Client: The target is an HPr family phosphocarrier protein from Paraburkholderia: MVVMEGWVEVDRRWGRPGYEPTTVACIASGFVSEIVCFANGRFVNGKDAMSVMSLRVRPGTEVRIVATGPDEAAAVQAVCEVLGPQRAAADVYRQTC

The starting design is an 88-residue minibinder: MSIRKIVIEIPDEDGGIPISPEEFNEIENKAAELLRLLPANASDEERKSVKKQIISFLESRGYDVMALIRRRSGDYSLYLFLGKRPSQ

In silico complex, binder last:
């Protein structure tokens, strides 16, 4: 496996207490893995609340979470749970160069 | 030290950046050069320092970049995510 990733569509909880950029950053920071969030044609450090906010995600936005490290699978799962229902996909086409 | 893989990814939306084959190869070569600074058992600090150098190089070329360095079995893989730097 080259990287661990998850795909999630942001649900209607986003923007409520406990479902905000600070929540994502807080949960992500509890993992050893490095975490990158992709949305709206941008990518950011998932452990930085201001960076996550800059993605400007809304309910319906598709977000891709990528993690690498010893706890990468748990990290992807935990971050996706804050955002919405997960599309669990191990993506082998991620190898480019 | 050995480099297992360098993966360069550009988001697949229309906001992705065009990179010529020459530029792509130059990025790969420079990234490999910088990765060779890491010893086989590099510390967290050493990895962060090399990652910062790679990021600085790419930012100087006008890219928005995230870099992940993954170590498995003494080999290093680098995952670069490149995008267009915001005009601000």
């Amino acid at each position: 496996m080259v990287v661990m990733e998850g795909w999630v569509e942001v649900d209607r909880r986003w923007g409520r207490p406990g479902y905000e950029p600070t929540t994502v950053a807080c949960i992500a920071s509890g993992f050893v893995s490095e975490i990158v969030c992709f949305a709206n044609g941008r990518f950011v450090n998932g452990k930085d609340a201001m960076s996550v906010m800059s993605l400007r995600v809304r309910p319906g936005t598709e977000v891709r979470i990528v993690a690498t490290g010893p706890d990468e699978a748990a990290a992807v799962q935990a971050v996706c749970e804050v955002l919405g229902p997960q599309r669990a996909a191990a993506d082998v086409y991620r190898q480019t160069c | 030290m050995s480099i297992r893989k360098i993966v360069i990814e550009i988001p697949d939306e229309d906001g992705g950046i065009p990179i010529s084959p020459e530029e792509f190869n130059e990025i790969e070569n420079k990234a490999a050069e910088l990765l060779r600074l890491l010893p086989a058992n590099a510390s967290d600090e050493e990895r962060k320092s090399v990652k910062k150098q790679i990021i600085s190089f790419l930012e100087s070329r006008g890219y928005d970049v995230m870099a992940l360095i993954r170590r498995r079995s003494g080999d290093y893989s680098l995952y670069l995510f490149l995008g267009k730097r915001p005009s601000q």

How does it sit on the target?

Consultant: Its three strands lie against a largely hydrophobic patch around target V36, F38 and F43, and reach target V2 and V3. Around that patch, binder E9 pairs with target R64, binder K51 with target E34, and binder R70 and R72 with target E72. Every structure and outcome we discuss is computed rather than measured.

Client: Round 1 changes the binder by E9R+M66A+L68K. E9 pairs with target R64, M66 covers target V36, F43, V44 and N45, and L68 meets target E34, V36 and T68. Is the variant predicted to outperform the start?

Consultant: No, it is predicted to underperform, so the start remains the working design. No reliable binding arrangement emerges. Charge repulsion at target R64 and lost hydrophobic packing are both plausible causes.

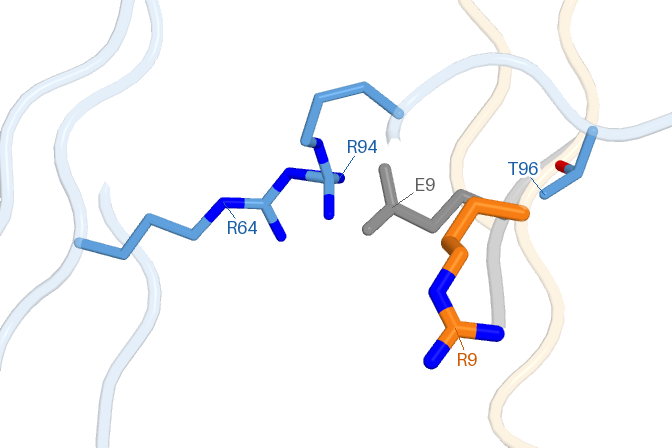
E9R overlaid on the earlier pose near target R64, with the old side chain gray, the new one orange and target residues blue. The close-ups each come from a single predicted structure, whose polar contacts are dashed; the text counts only contacts that most of the models share.

Client: Round 2 is D64K, in the second strand, where the aspartate rests against target F43. Would it lose grip?

Consultant: No, its predicted grip tightens, and D64K enters the working design. The lysine still touches target F43 and now hydrogen-bonds to its backbone, probably helped by its length and a donor group that aspartate lacks. Binder E13 also gains a backbone hydrogen bond with target G41 and a salt bridge with target R42.

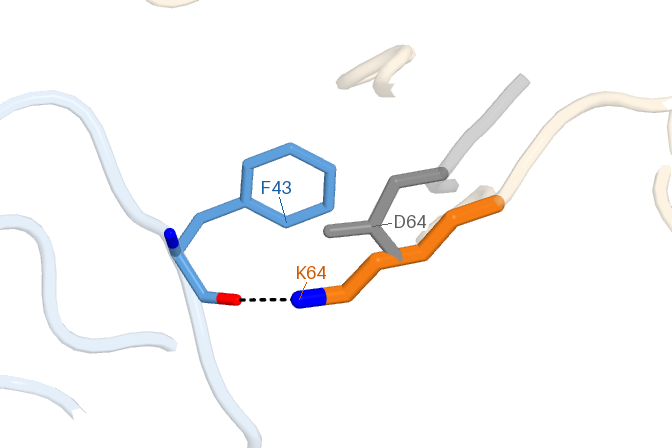
D64K beside target F43.

Client: Round 3 is M66A+F81I. M66 spans target V36 and F43 through N45, while F81, in the third strand, touches target F38 and F43. Stronger or weaker than the working design?

Consultant: Neither, it is predicted to be about on par and is not kept. A66 reaches only target V36 and F43, while I81 adds target V36 to the old contacts. Gains and losses may cancel.

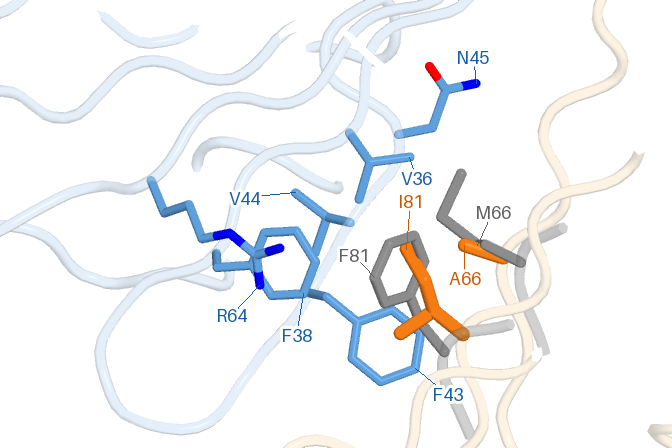
M66A+F81I among target V36, F38 and F43.

Client: Round 4 is P11A+M66V+L68I. P11, in the first strand, touches target G41 and F43, while M66 and L68 flank target V36. True or false: this strengthens binding.

Consultant: False; predicted binding gets weaker, and the variant finds no dependable placement. Valine and isoleucine branch close to the backbone and may fit poorly here, but no change is tested separately.

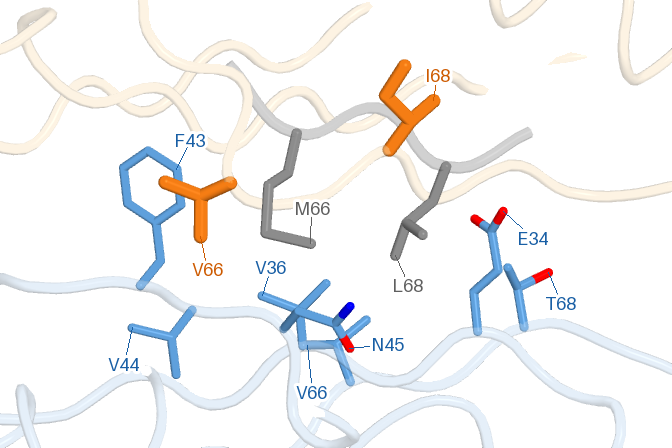
M66V+L68I overlaid on the earlier pose near target E34, V36 and F43.

Client: Round 5 is M66A alone, shortening the methionine that lies across target V36 and F43 through N45. Is it correct to expect it to outperform the working design?

Consultant: No, it is predicted to underperform, with no convincing docked position. Since the same change is tolerated alongside F81I, isoleucine's contact with target V36 may compensate for the missing methionine.

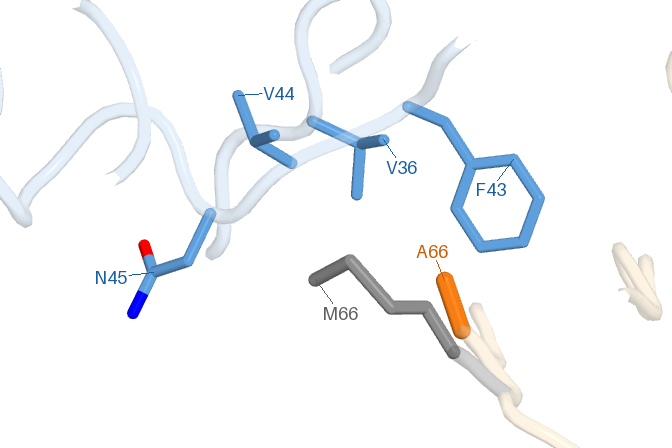
M66A with target V36, F43, V44 and N45.

Client: Round 6 is F81I alone, replacing the ring against target F38 and F43. Would its grip loosen?

Consultant: No, the modelled grip stays about the same, and the working design stands. I81 again adds target V36, and binder Y79 hydrogen-bonds to target R64, but binder E13 loses its round 2 gains. An aromatic ring seems unnecessary at binder position 81.

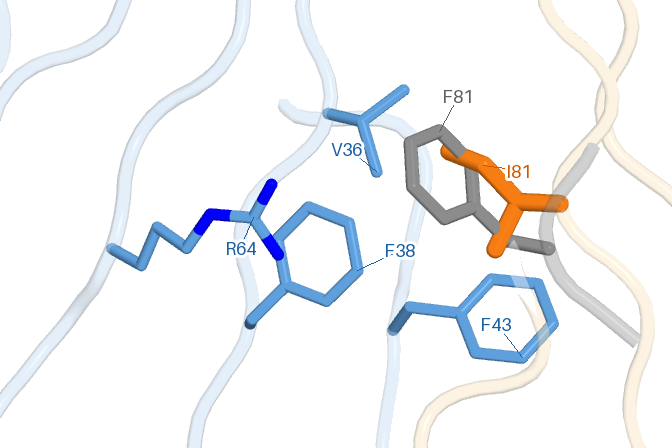
F81I facing target V36, F38 and F43.

Client: Round 7 is S2N+F81I+G83Q. S2, in a loop, has no lasting target contact, F81 meets target F38 and F43, and G83, in the third strand, only grazes target F43. Stronger or weaker?

Consultant: Stronger, by prediction, and all three are carried forward. I81 adds target V36, Q83 lies against target F43, and N2 remains unengaged. As F81I alone is neutral, the added side chain at 83 is an appealing explanation, though nothing isolates it.

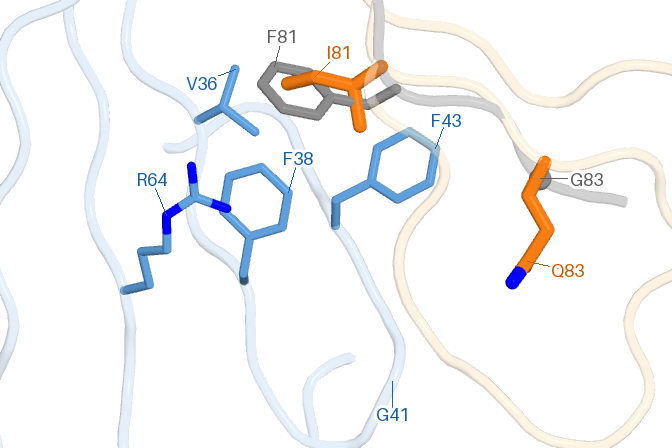
F81I+G83Q near target V36, F38 and F43.

Client: Round 8 is P11V+M66A. P11 touches target F43, and M66 still covers target V36 and F43 through N45. True or false: binding strengthens.

Consultant: True, predicted binding improves, and both join the working design. V11 touches target F43, A66 keeps target V36 and F43, and binder L68 gains target A67. With I81 present, alanine may let the sheet settle closer, but the valine could equally be responsible.

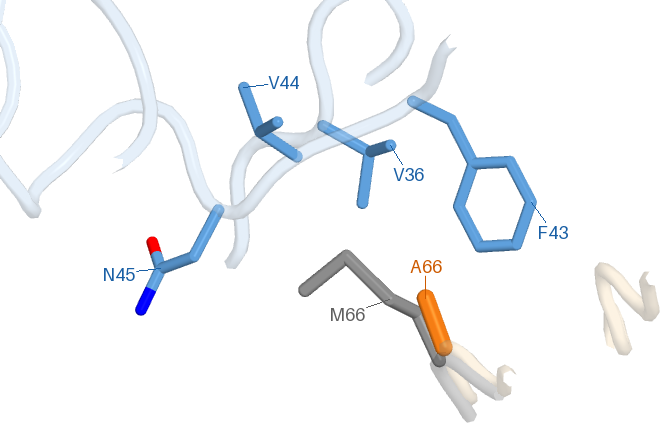
M66A against target V36, F43, V44 and N45.

Client: Round 9 is E9Q+A66T+A67Y. E9 touches target F38 and pairs with target R64, A66 meets target V36 and F43, and binder A67 brushes target E34. Does this outperform the working design?

Consultant: No, it is predicted to underperform by a wide margin, and no trustworthy complex forms. Glutamine cannot keep the salt bridge, and the larger second-strand residues may crowd the interface.

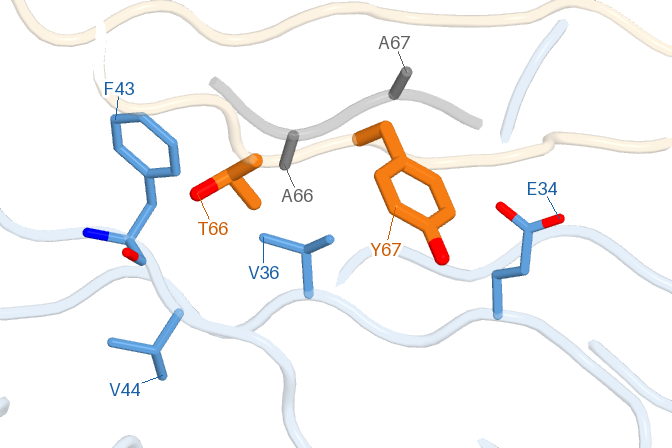
A66T+A67Y overlaid on the earlier pose near target E34, V36 and F43.

Client: Round 10 is I69V+Y79E. I69 scarcely reaches target E34 and T68, whereas Y79 lies on target V2 and V3 and hydrogen-bonds to target R64. Would it lose grip?

Consultant: Yes, its predicted grip loosens greatly, leaving its placement uncertain. I suspect the swap of an aromatic ring for a charge beside the target valines, although I69V may contribute.

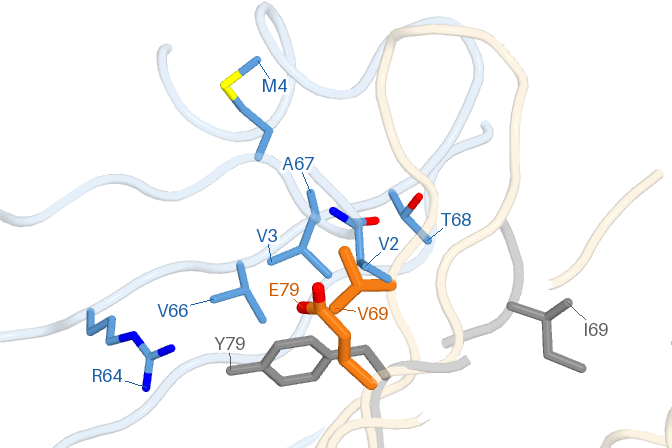
I69V+Y79E overlaid on the earlier pose near target V2, V3 and R64.

Client: Round 11 is E13N, at a loop residue resting on target G41. A stronger or weaker binder?

Consultant: Weaker, according to the prediction. The asparagine hardly reaches target G41, so the shorter side chain or the lost charge probably reduces this loop's contribution.

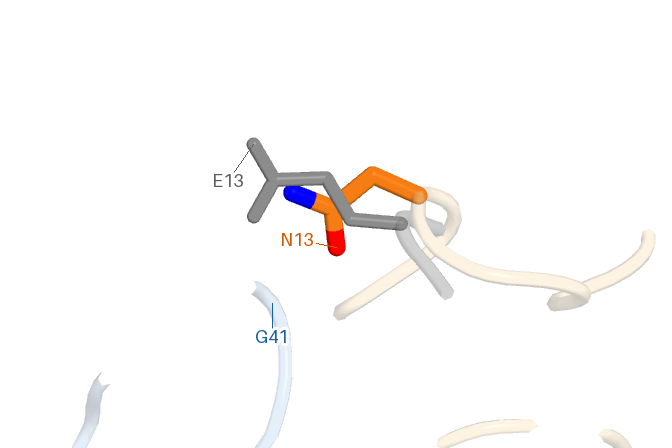
E13N beside target G41.

Client: Round 12 is R70K. This second-strand arginine hydrogen-bonds to target T68 and the backbone of target M1 and V2, and pairs with target E72. True or false: lysine strengthens binding.

Consultant: False; computed binding gets weaker. Lysine keeps the salt bridge and the bond to target M1, but touches target V2 and T68 without hydrogen bonds. Its single amino group probably cannot serve as many partners as arginine's broad tip.

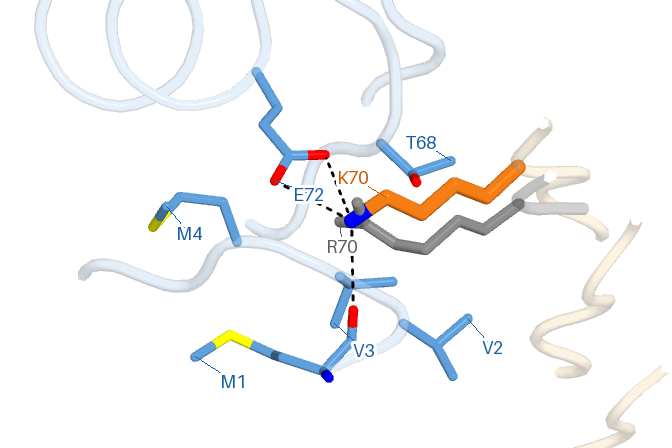
R70K among target M1, V2, T68 and E72.

Client: Round 13 is V11A+D14N. V11 sits on target F43, and the loop residue D14 touches target G41 and forms a salt bridge with target R42. Should I expect it to beat the working design?

Consultant: No, it is predicted to fall far short. A11 still touches target F43, but N14 has no sustained contact. That points toward the lost charge pair, although alanine's smaller surface may also matter.

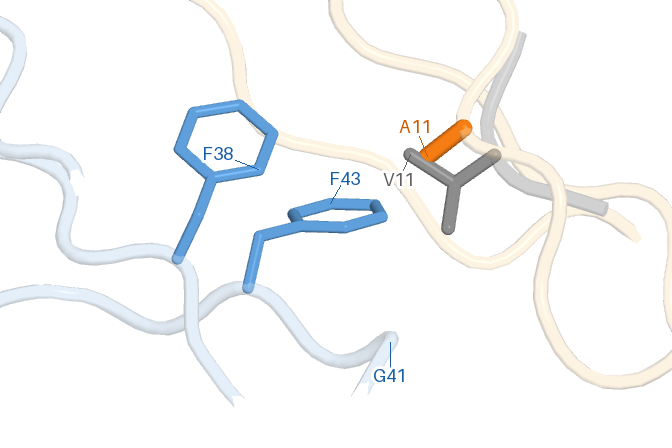
V11A near target F38, G41 and F43.

Client: Round 14 is K64D+I81Y. K64 rests on target F43 and bonds to its backbone, while I81 contacts target V36, F38 and F43. Would the grip slip?

Consultant: Yes, the modelled grip loosens sharply. D64 only skims target F43, Y81 misses target V36, and binder D14 loses its salt bridge. Reversing round 2 likely hurts, and tyrosine may be too bulky or polar for this spot.

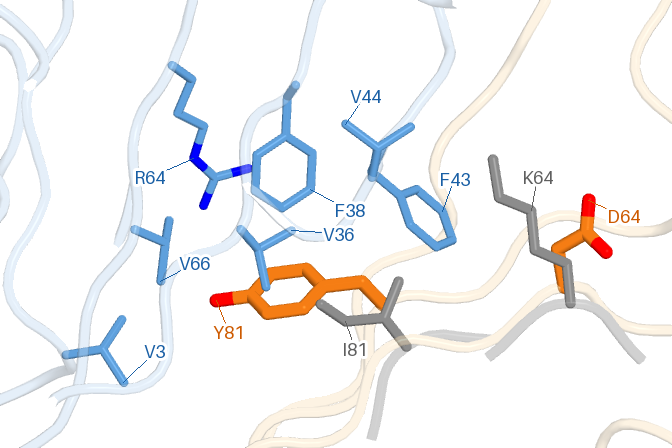
K64D+I81Y with target V36, F38 and F43.

Client: Round 15 is E13N+R70E. E13 touches target G41, and R70 engages target M1, V2, T68 and E72. Stronger or weaker?

Consultant: Much weaker in the prediction, with no settled binding position. E13N alone does less harm, so the extra loss plausibly comes from placing a negative charge beside target E72.

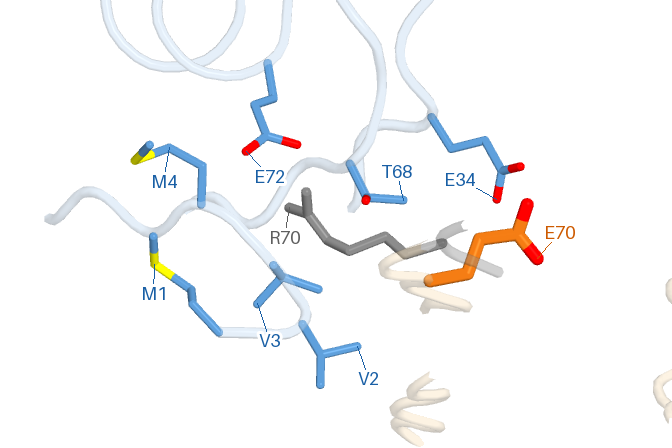
R70E overlaid on the earlier pose near target M1, V2, T68 and E72.

Client: Round 16 is K51H+K64F+R70S. K51, in the second helix, pairs with target E34, K64 bonds to the backbone of target F43, and R70 pairs with target E72. True or false: binding improves.

Consultant: False; predicted binding gets far weaker, and no credible arrangement appears. Removing these positive side chains together probably strips away polar anchors, though their shares cannot be separated.

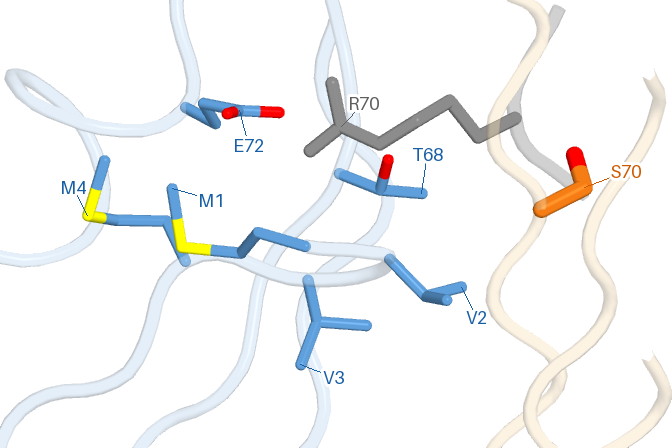
R70S overlaid on the earlier pose beside target V2, T68 and E72.

Client: Round 17 is D14F+L68D+Q83F. D14 pairs with target R42, L68 covers target E34, V36, A67 and T68, and Q83 touches target F43. Does it outperform the working design?

Consultant: No, it is expected to underperform badly, and its position on the target is unresolved. Aspartate at 68 would put a charge against target V36 and near target E34, while D14F removes a salt bridge. Either could be costly.

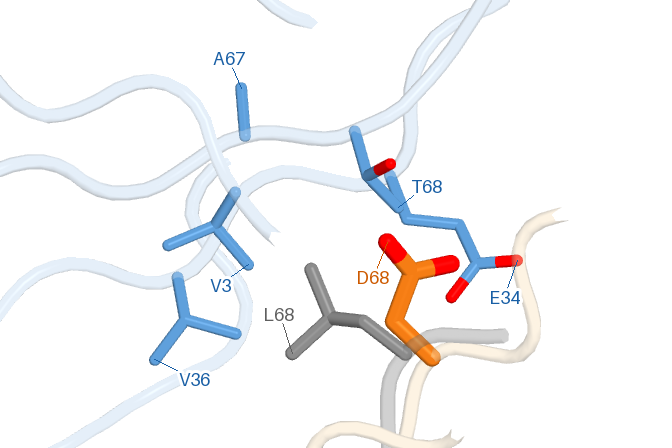
L68D overlaid on the earlier pose near target E34, V36, A67 and T68.

Client: Round 18 is I69Y+R70F. I69 lightly touches target E34 and T68, while R70 links the target's N-terminus with its T68 and E72. Would this lose grip?

Consultant: Yes, the predicted grip is far looser, with no well-defined complex. Phenylalanine's ring can supply neither the hydrogen bonds nor the salt bridge, a likely cause, though the tyrosine may also interfere.

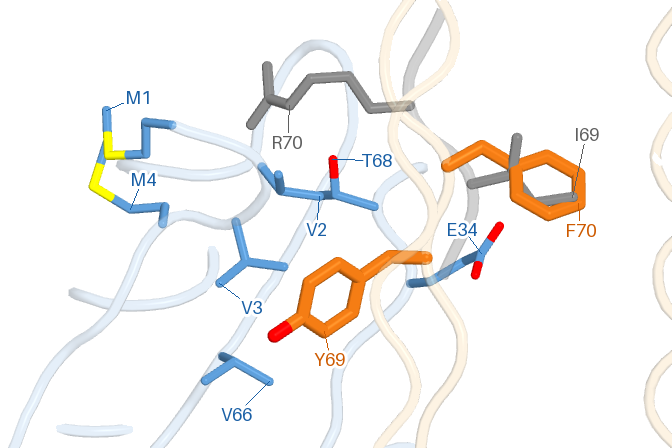
I69Y+R70F overlaid on the earlier pose near target V2, E34 and T68.

Client: Round 19 is E28R+R70K. E28, in the first helix, has no regular target contact, and R70 holds target M1, V2, T68 and E72. Stronger or weaker?

Consultant: Stronger, as modelled, and both changes are kept. K70 bonds to the backbone of target M1, touches target V2 and pairs with target E72. Because R70K alone does worse, E28R appears to make the difference, yet R28 stays out of the interface. The contacts do not explain this gain.

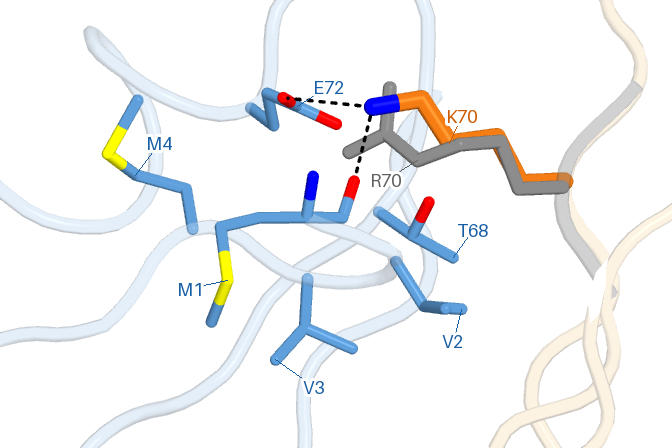
R70K with target M1, V2, T68 and E72.

Client: Which design comes out best overall?

Consultant: The one from round 19: MNIRKIVIEIVDEDGGIPISPEEFNEIRNKAAELLRLLPANASDEERKSVKKQIISFLESRGYKVAALIKRRSGDYSLYLILQKRPSQ

It carries S2N+P11V+E28R+D64K+M66A+R70K+F81I+G83Q. It is predicted to bind far better than the start, and its interface is modelled with confidence.

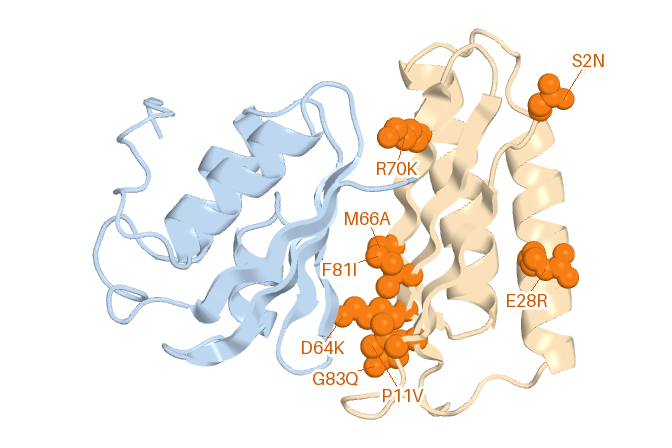
The whole final complex, with the target pale blue, the binder pale orange and side chains that differ from the start as orange spheres.

Client: So what does this target want from a binder?

Consultant: The predictions favor a mostly hydrophobic sheet face over target V36, F38 and F43, built from binder V11, L68 and I81, with Q83 alongside and Y79 covering target V2 and V3. Alanine suits binder position 66 only in designs that also have I81.

Around that face, they favor a long hydrogen-bond donor at binder 64 for the backbone of target F43, binder E13 against target G41, and complementary charges: binder E9 and D14 for target R64 and R42, and binder K51 and a positive residue at 70 for target E34 and E72. Lysine at 70 comes out ahead only together with E28R.

They disfavor removing or reversing those charges, putting charge at binder 68 or 79, and crowding the second strand, though most of that evidence comes from combined changes.